User: A lysine projects from a largely hydrophobic, helical patch on my target, a DUF2513 domain-containing protein from Negativicutes. What does a nanobody need in order to bind there?

Target: MKRNLDLIRNMLLLIEANDKPSGMDSSAFTGLNPDSDIIDYHLYLLADSGYIDYLEVNTIGHFYPQIIVNWMTNAGCDYLDAVRSASIWETTKDKLSAVGGQASLDIVKAVAEHLALSVLGI

Starting nanobody: QVQLQESGGGLVQAGGSLRLSCAASGSISDSFMTGWYRQAPGKQRELVAAIIVGDYIYYANSVKGRFTISRDNAANTVYLQMNSLKPEDTAVYYCNVDTVLRGGDFADYWGQGTQVTVSS

The predicted pose of the binder on its target:
Amino acid sequence: MKRNLDLIRNMLLLIEANDKPSGMDSSAFTGLNPDSDIIDYHLYLLADSGYIDYLEVNTIGHFYPQIIVNWMTNAGCDYLDAVRSASIWETTKDKLSAVGGQASLDIVKAVAEHLALSVLGI
Amino acid sequence: QVQLQESGGGLVQAGGSLRLSCAASGSISDSFMTGWYRQAPGKQRELVAAIIVGDYIYYANSVKGRFTISRDNAANTVYLQMNSLKPEDTAVYYCNVDTVLRGGDFADYWGQGTQVTVSS
């Protein structure tokens, strides 16, 4: 399953918008994508990246472990802050298009931060 | 306006090595991406290797483990060390610098290219 950078960003925004994010599972994200396997995979990616604190639940019949969100970590907050602006985000994706799916989230963050500084004229 | 000049191309036998250089006429330290593209006859130009802001490095799958990109910021020069060359690496190699100017305008600079020919 291919990593969806837009979905990752939108999931973090949804977690941030929830005043009490503890207990969010795949059902909390159906508005972003109705396929629970896609959501579970991306929750796993957020957990693996250290962007959320979480509880892992292993259930029979799922391709991916179920991840239940506790809260966004400092690393998750820092990533979201870098990619939050819609204009920066769209430009970041455009400039990384030649790298394709091989751009790590660290690269995405670094490019977004660089573009933000360049816009400010620093 | 930054000008880019590639050098180091030529004819080499398969299994050989070449080192490409790209000299910039001005500072490239603020680029978000600096790297090498190549274009073989009848094919689209492809990104081969790049240094991305934060010193992250990208390699195309076809060159991983064989090519190494590096940069000397004091000399405004980017290098591509190409080892274990294959006939499939035959192409014109282009240096590229992609940067964002103050105020958010983009500047995308290209060299003229240097031919690399790998004989079997």
């Amino acid at each position: 399953m291919k990593r969806n950078l837009d979905l990752i960003r939108n999931m973090l925004l949804l977690i941030e918008a929830n005043d009490k994010p503890s207990g969010m599972d795949s059902s909390a994200f159906t508005g972003l994508n109705p396929d629970s396997d896609i959501i579970d995979y991306h929750l796993y990616l957020l957990a693996d990246s250290g962007y959320i604190d979480y509880l892992e639940v292993n259930t029979i019949g799922h391709f991916y472990p179920q991840i239940i969100v506790n809260w966004m970590t400092n690393a998750g907050c820092d990533y979201l802050d870098a990619v939050r602006s819609a204009s920066i985000w769209e430009t970041t994706k455009d400039k990384l298009s030649a790298v394709g799916g091989q751009a790590s989230l660290d690269i995405v963050k670094a490019v977004a931060e660089h573009l933000a500084l360049s816009v400010l004229g620093i | 306006q930054v000008q880019l000049q590639e050098s180091g191309g030529g004819l080499v036998q398969a299994g050989g090595s070449l080192r490409l250089s790209c000299a910039a006429s001005g500072s490239i330290s603020d680029s978000f991406m600096t790297g090498w593209y190549r274009q073989a006859p009848g094919k689209q130009r492809e990104l081969v290797a790049a240094i991305i802001v934060g010193d992250y490095i990208y390699y195309a799958n076809s060159v991983k483990g064989r090519f190494t990109i590096s940069r000397d910021n004091a000399a405004n020069t980017v290098y591509l060390q190409m080892n274990s060359l294959k006939p499939e690496d035959t192409a014109v190699y282009y240096c590229n610098v992609d940067t964002v100017l103050r105020g958010g305008d983009f500047a995308d600079y290209w060299g003229q290219g240097t031919q690399v020919t790998v004989s079997s």

Model: The structures here are computed, so read every effect on binding as a prediction, not a measurement. With each chain numbered sequentially, that lysine is target K95. Substitutions are always in the binder, and each mutant is compared with the template, the best design so far.

User: Binder D30 hydrogen-bonds through its backbone to target H114, F32 rests on target K95 and H114, and D98 forms a salt bridge with that lysine. Are D30Y, F32W and D98N together likely to strengthen binding?

Model: No, they probably weaken it. The mutant has no reliable modelled position on the target. Lost charge or added bulk could be responsible, but the effects cannot be separated.

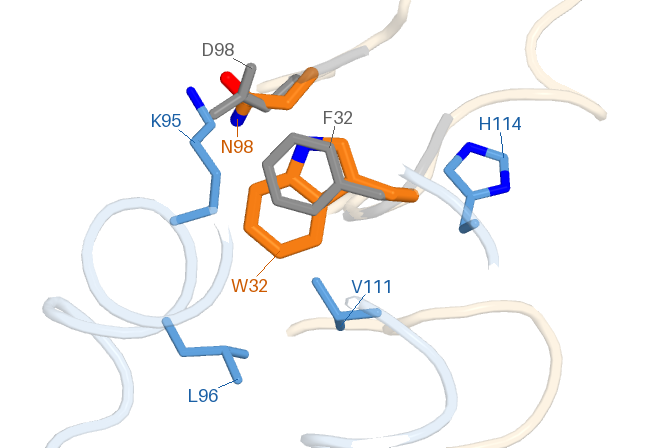
F32W and D98N, laid onto the earlier design's pose near target K95 and H114, with old side chains gray, new ones orange and target residues blue. Throughout, dashed lines are the polar contacts of just the one model drawn; a bond that most other predictions lack is treated as absent in the text.

User: Binder R102 touches target G121 and hydrogen-bonds to its backbone. Is the interaction likely to be reinforced by R102S?

Model: No, it is likely left as is, and the template stays. Serine makes no lasting contact, which suggests the arginine's contacts contribute little.

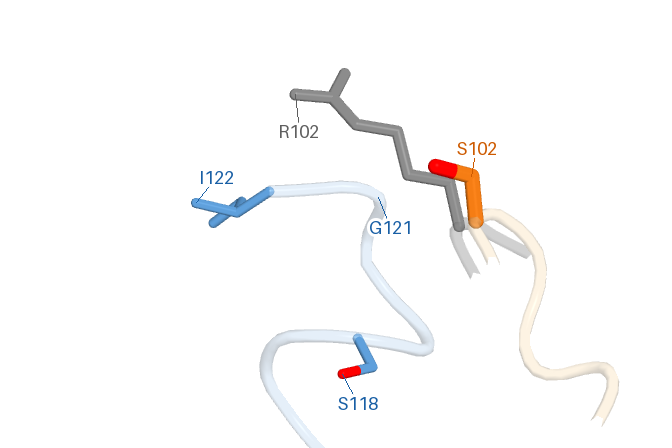
R102S beside target S118, G121 and I122.

User: Binder F106 lies against target T91 and K95. Does F106L strengthen the hold?

Model: No, predicted binding gets weaker. The leucine's contacts are uncertain, but it may cover less of this surface than the broad ring does.

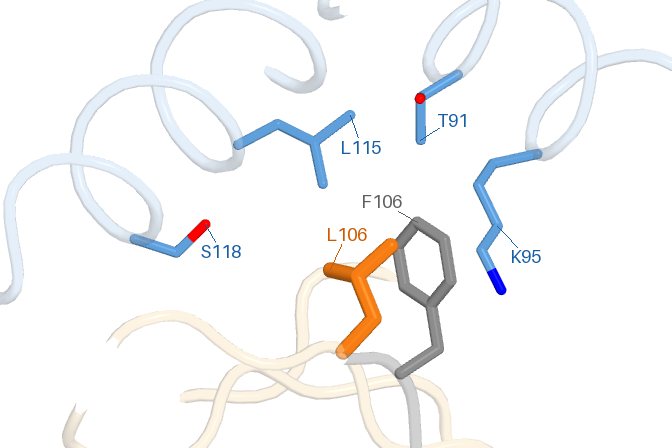
F106L near target T91, K95 and L115.

User: Report the expected outcome of F32H, which changes the ring lying on target K95 and H114.

Model: Binding is likely impaired relative to the template. No dependable arrangement emerges, though a polar ring may be a poor partner for the lysine's hydrocarbon stem.

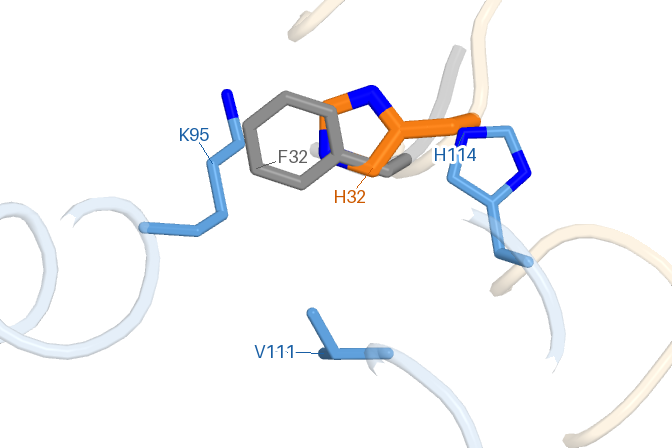
F32H with target K95, V111 and H114.

User: Binder V100 contacts target L115 and S118. Would ordering V100L give me a better binder?

Model: No, a worse one is predicted. Its placement is unresolved; perhaps the longer side chain fits poorly against the helix.

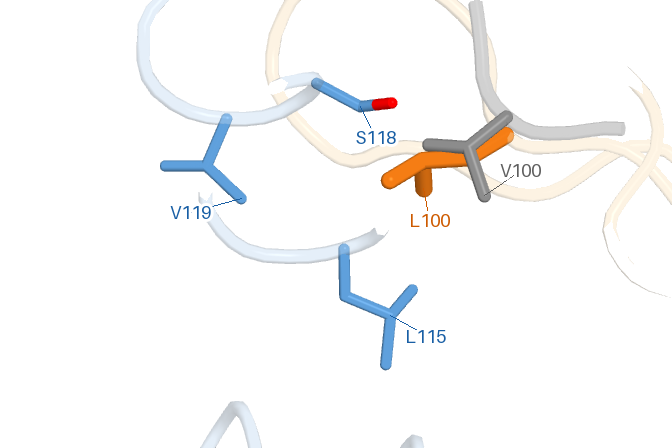
V100L beside target L115, S118 and V119.

User: I only have budget for mutants that improve binding. Does F32A, removing the ring from target K95 and H114, qualify?

Model: It doesn't; expected binding goes down. The new contacts are unclear, but alanine is plausibly too short to reach both residues.

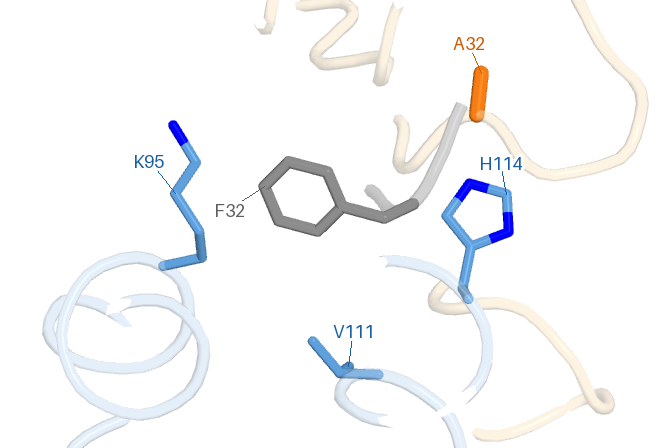
F32A, laid onto the earlier design's pose, with target K95, V111 and H114.

User: Binder G104, in CDR3, only grazes target S118 and V119. Is G104D likely to strengthen binding?

Model: No, it probably weakens it. There is no trustworthy model of the complex, although a charge beside the target's valine could be costly to bury.

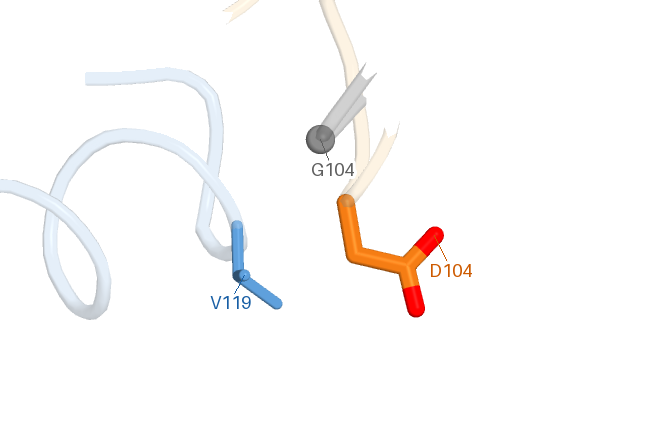
G104D next to target V119.

User: Binder I57 has no stable target contact, R102 meets target G121, and G104 skims target S118 and V119. Is the interaction likely to be reinforced by I57L, R102S and G104L?

Model: Yes, likely greatly reinforced, and this mutant becomes the template. Binder L57 still has no stable contact, S102 brushes target S118, and L104 settles against target S87, L115 and V119. The backbone of binder G103 also gains a hydrogen bond to target S118. Hydrophobic burial at 104 is a plausible explanation, since R102S alone is neutral, but no mutant isolates G104L.

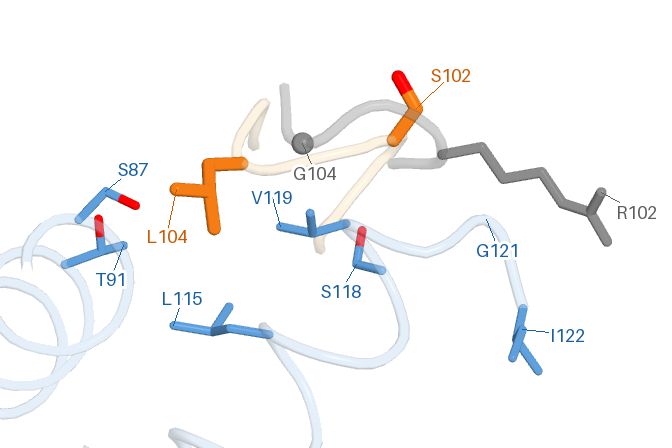
G104L and R102S with target S87, L115, S118, V119 and G121.

User: Binder I52, in CDR2, sits on target I107. Does I52Y strengthen the hold?

Model: Yes, it strengthens predicted binding and joins the template. Tyrosine reaches target L96 as well as I107, probably filling hydrophobic space that isoleucine leaves open. Elsewhere, binder V100 picks up target L115, and binder L104 trades target S87 for T91.

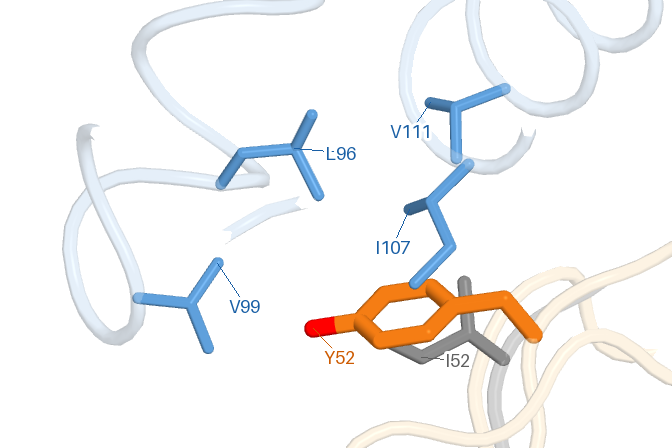
I52Y among target L96, V99, I107 and V111.

User: Report the expected outcome of F32L, at the CDR1 position touching target K95 and H114.

Model: Binding is likely improved, so F32L is carried forward. Leucine keeps both contacts and adds target V111, while binder V100 shifts from target L115 to H114. A branched, medium-sized hydrophobic side chain seems to fit better than a ring or a methyl group, though the histidine and alanine results come from an earlier template.

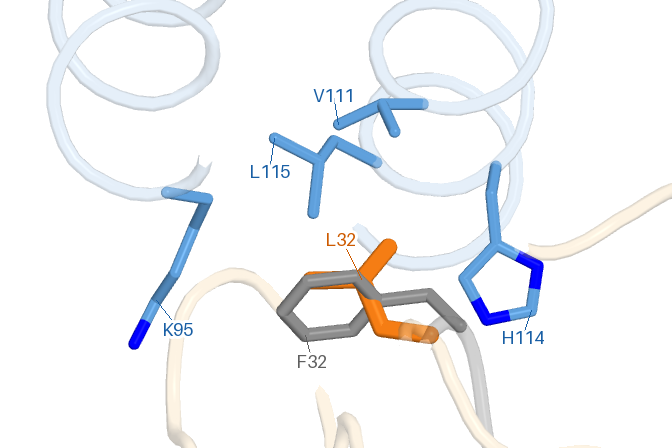
F32L among target K95, V111, H114 and L115.

User: Binder D30 now grazes target H114, L57 grazes target I107, and F106 covers target T91, K95 and L115. Would ordering D30V, L57F and F106Q together give me a better binder?

Model: No, a far worse one is expected. Binder V30 and F57 keep the same faint contacts. Q106 touches and hydrogen-bonds to target K95 but leaves T91 and L115. Lost aromatic packing may outweigh the new bond, although the other substitutions could contribute.

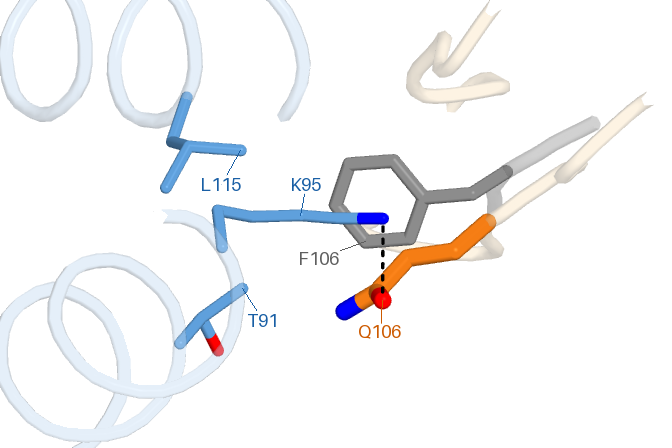
F106Q with target T91, K95 and L115.

User: Binder L32 contacts target K95, V111 and H114; Y52 spans target L96 and I107; and Y58 rests on target V99 and hydrogen-bonds to target Q102. Does combining L32F, Y52I and Y58F qualify for my budget?

Model: It doesn't; predicted binding drops sharply. The replacements lose target V111, L96 and Q102, respectively. Binder V100 also leaves target H114, while binder L104 regains target S87. Undoing two favorable substitutions could explain the drop, so the value of the hydroxyl at 58 remains unknown.

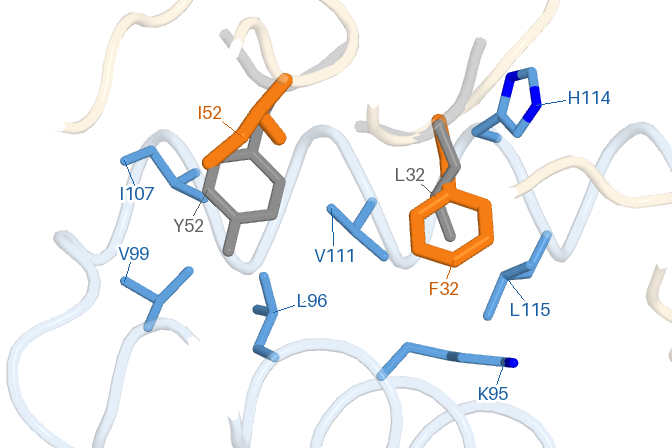
L32F and Y52I with target K95, L96, I107, V111 and H114.

User: Binder V100 now lies on target H114 and S118. Is V100F likely to strengthen binding?

Model: No, it probably weakens it. The ring contacts target H114 and L115, and binder L32 loses its contact with that histidine. Together with V100L, this suggests that larger side chains crowd the spot.

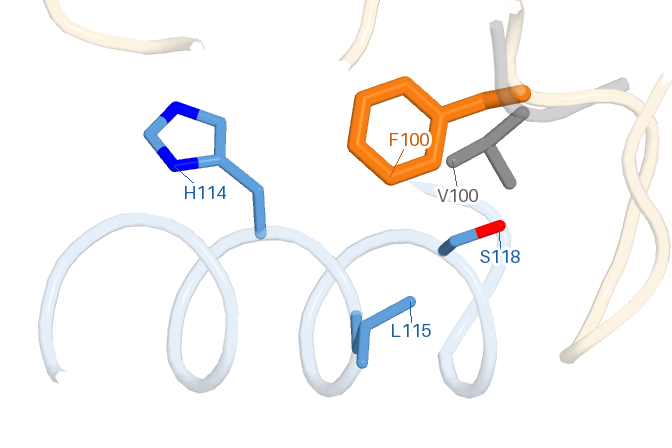
V100F beside target H114, L115 and S118.

User: Is the interaction likely to be reinforced by Y58D, replacing the tyrosine that meets target V99 and Q102?

Model: No, likely undermined. Aspartate only skims target G101, and binder framework residue L47 comes off target A98. A short, charged side chain seems unable to replace the ring's coverage of this target loop.

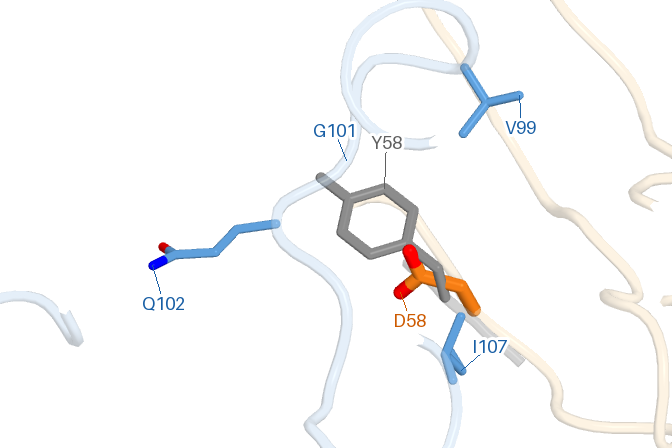
Y58D near target V99, G101 and Q102.

User: Binder D98 still leans on target K95 and forms the salt bridge. Does D98T strengthen the hold?

Model: No, predicted binding stays roughly where it is, and the template keeps aspartate. Threonine has no persistent target contact, so the bridge appears dispensable, perhaps because pairing the charges barely repays the cost of displacing their water.

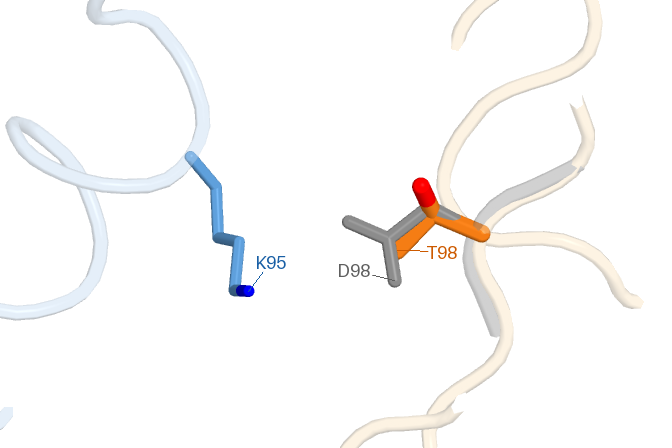
D98T beside target K95.

User: Report the expected outcome of Y52L, where tyrosine spans target L96 and I107.

Model: Binding is likely impaired relative to the template. Leucine only brushes target L96, V99 and I107, while binder L104 regains target S87. Like isoleucine, it probably lacks the ring's reach.

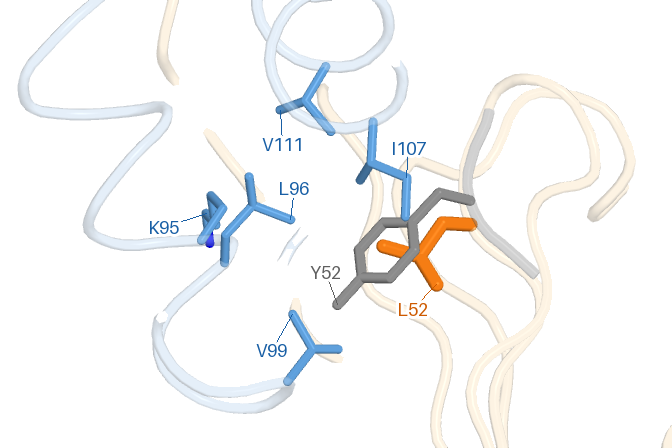
Y52L among target L96, V99 and I107.

User: Binder Y56 lies on target D106, I107 and A110; L104 on target L115 and V119; and F106 on target T91, K95 and L115. Would ordering Y56P, L104I and F106A give me a better binder?

Model: No, a much worse one is predicted, with no reliable bound arrangement. Removing two rings may strip away packing, and proline may distort CDR2, but no single substitution can be blamed.

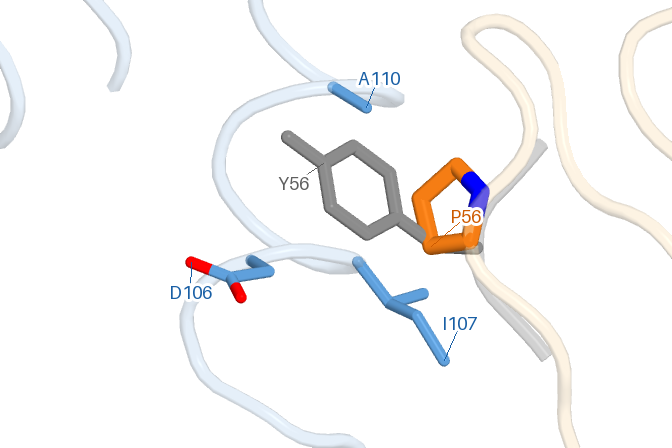
Y56P with target D106, I107 and A110.

User: Binder L32 touches target K95, V111 and H114, Y52 touches target L96 and I107, and D98 pairs with target K95. Does combining L32F, Y52I and D98E earn a place in my budget?

Model: It doesn't; expected binding falls steeply. Binder E98 keeps the salt bridge and F32 adds target L115, but I52 only grazes target V99 and V111. Binder V53 loses target A110, and binder V100 loses target H114. Meanwhile, binder N61 gains a hydrogen bond to target Q102, and binder L104 touches target S87. Both mutants carrying L32F with Y52I fare badly, which points toward that pair without clearing D98E.

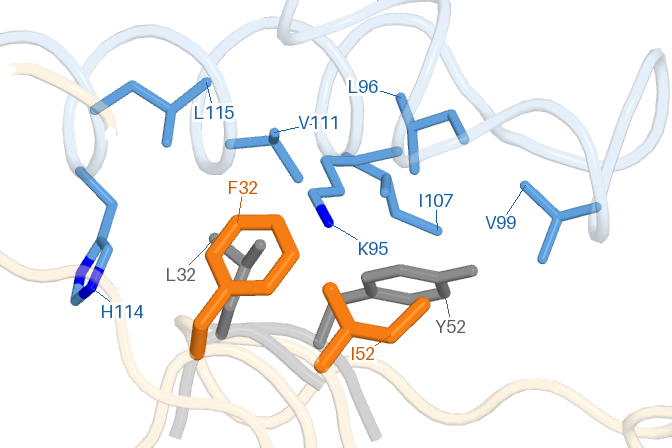
L32F and Y52I with target K95, V99, V111, H114 and L115.

User: Which design is best overall?

Model: The template carrying F32L, I52Y, I57L, R102S and G104L. It is predicted to bind far better than the start, and its interface is modelled with confidence.

Final nanobody: QVQLQESGGGLVQAGGSLRLSCAASGSISDSLMTGWYRQAPGKQRELVAAIYVGDYLYYANSVKGRFTISRDNAANTVYLQMNSLKPEDTAVYYCNVDTVLSGLDFADYWGQGTQVTVSS

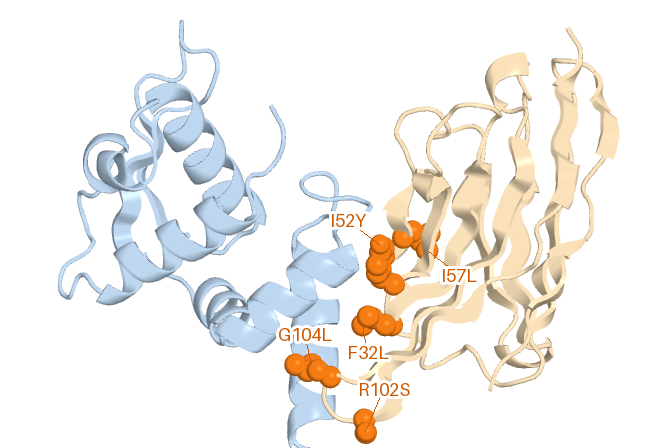
The whole final complex, with the target pale blue, the binder pale orange and side chains that differ from the start as orange spheres.

User: What does this target want from a binder?

Model: The predictions favor hydrophobic side chains sized to each spot. In CDR1, that means leucine at 32 against target K95, V111 and H114. In CDR2, they favor tyrosine at 52 across target L96 and I107, and tyrosine at 58 on target V99 and Q102. Binder L47, V53 and Y56 add packing, though none is tested alone.

In CDR3, they favor a compact valine at 100 and phenylalanine at 106 over target T91, K95 and L115. Leucine at 104 on target L115 and V119, with the backbone of binder G103 bonded to target S118, belongs to the favored combination, although its own share is unresolved.

The predictions argue against a ring or a tiny side chain at binder position 32, shorter aliphatic residues at 52, aspartate at 58 or 104, extra bulk at 100, and losing the ring at 106. The charged binder residues D98 and R102 each look replaceable, so even around the target's lysine, close nonpolar fit is expected to matter more than charge pairing.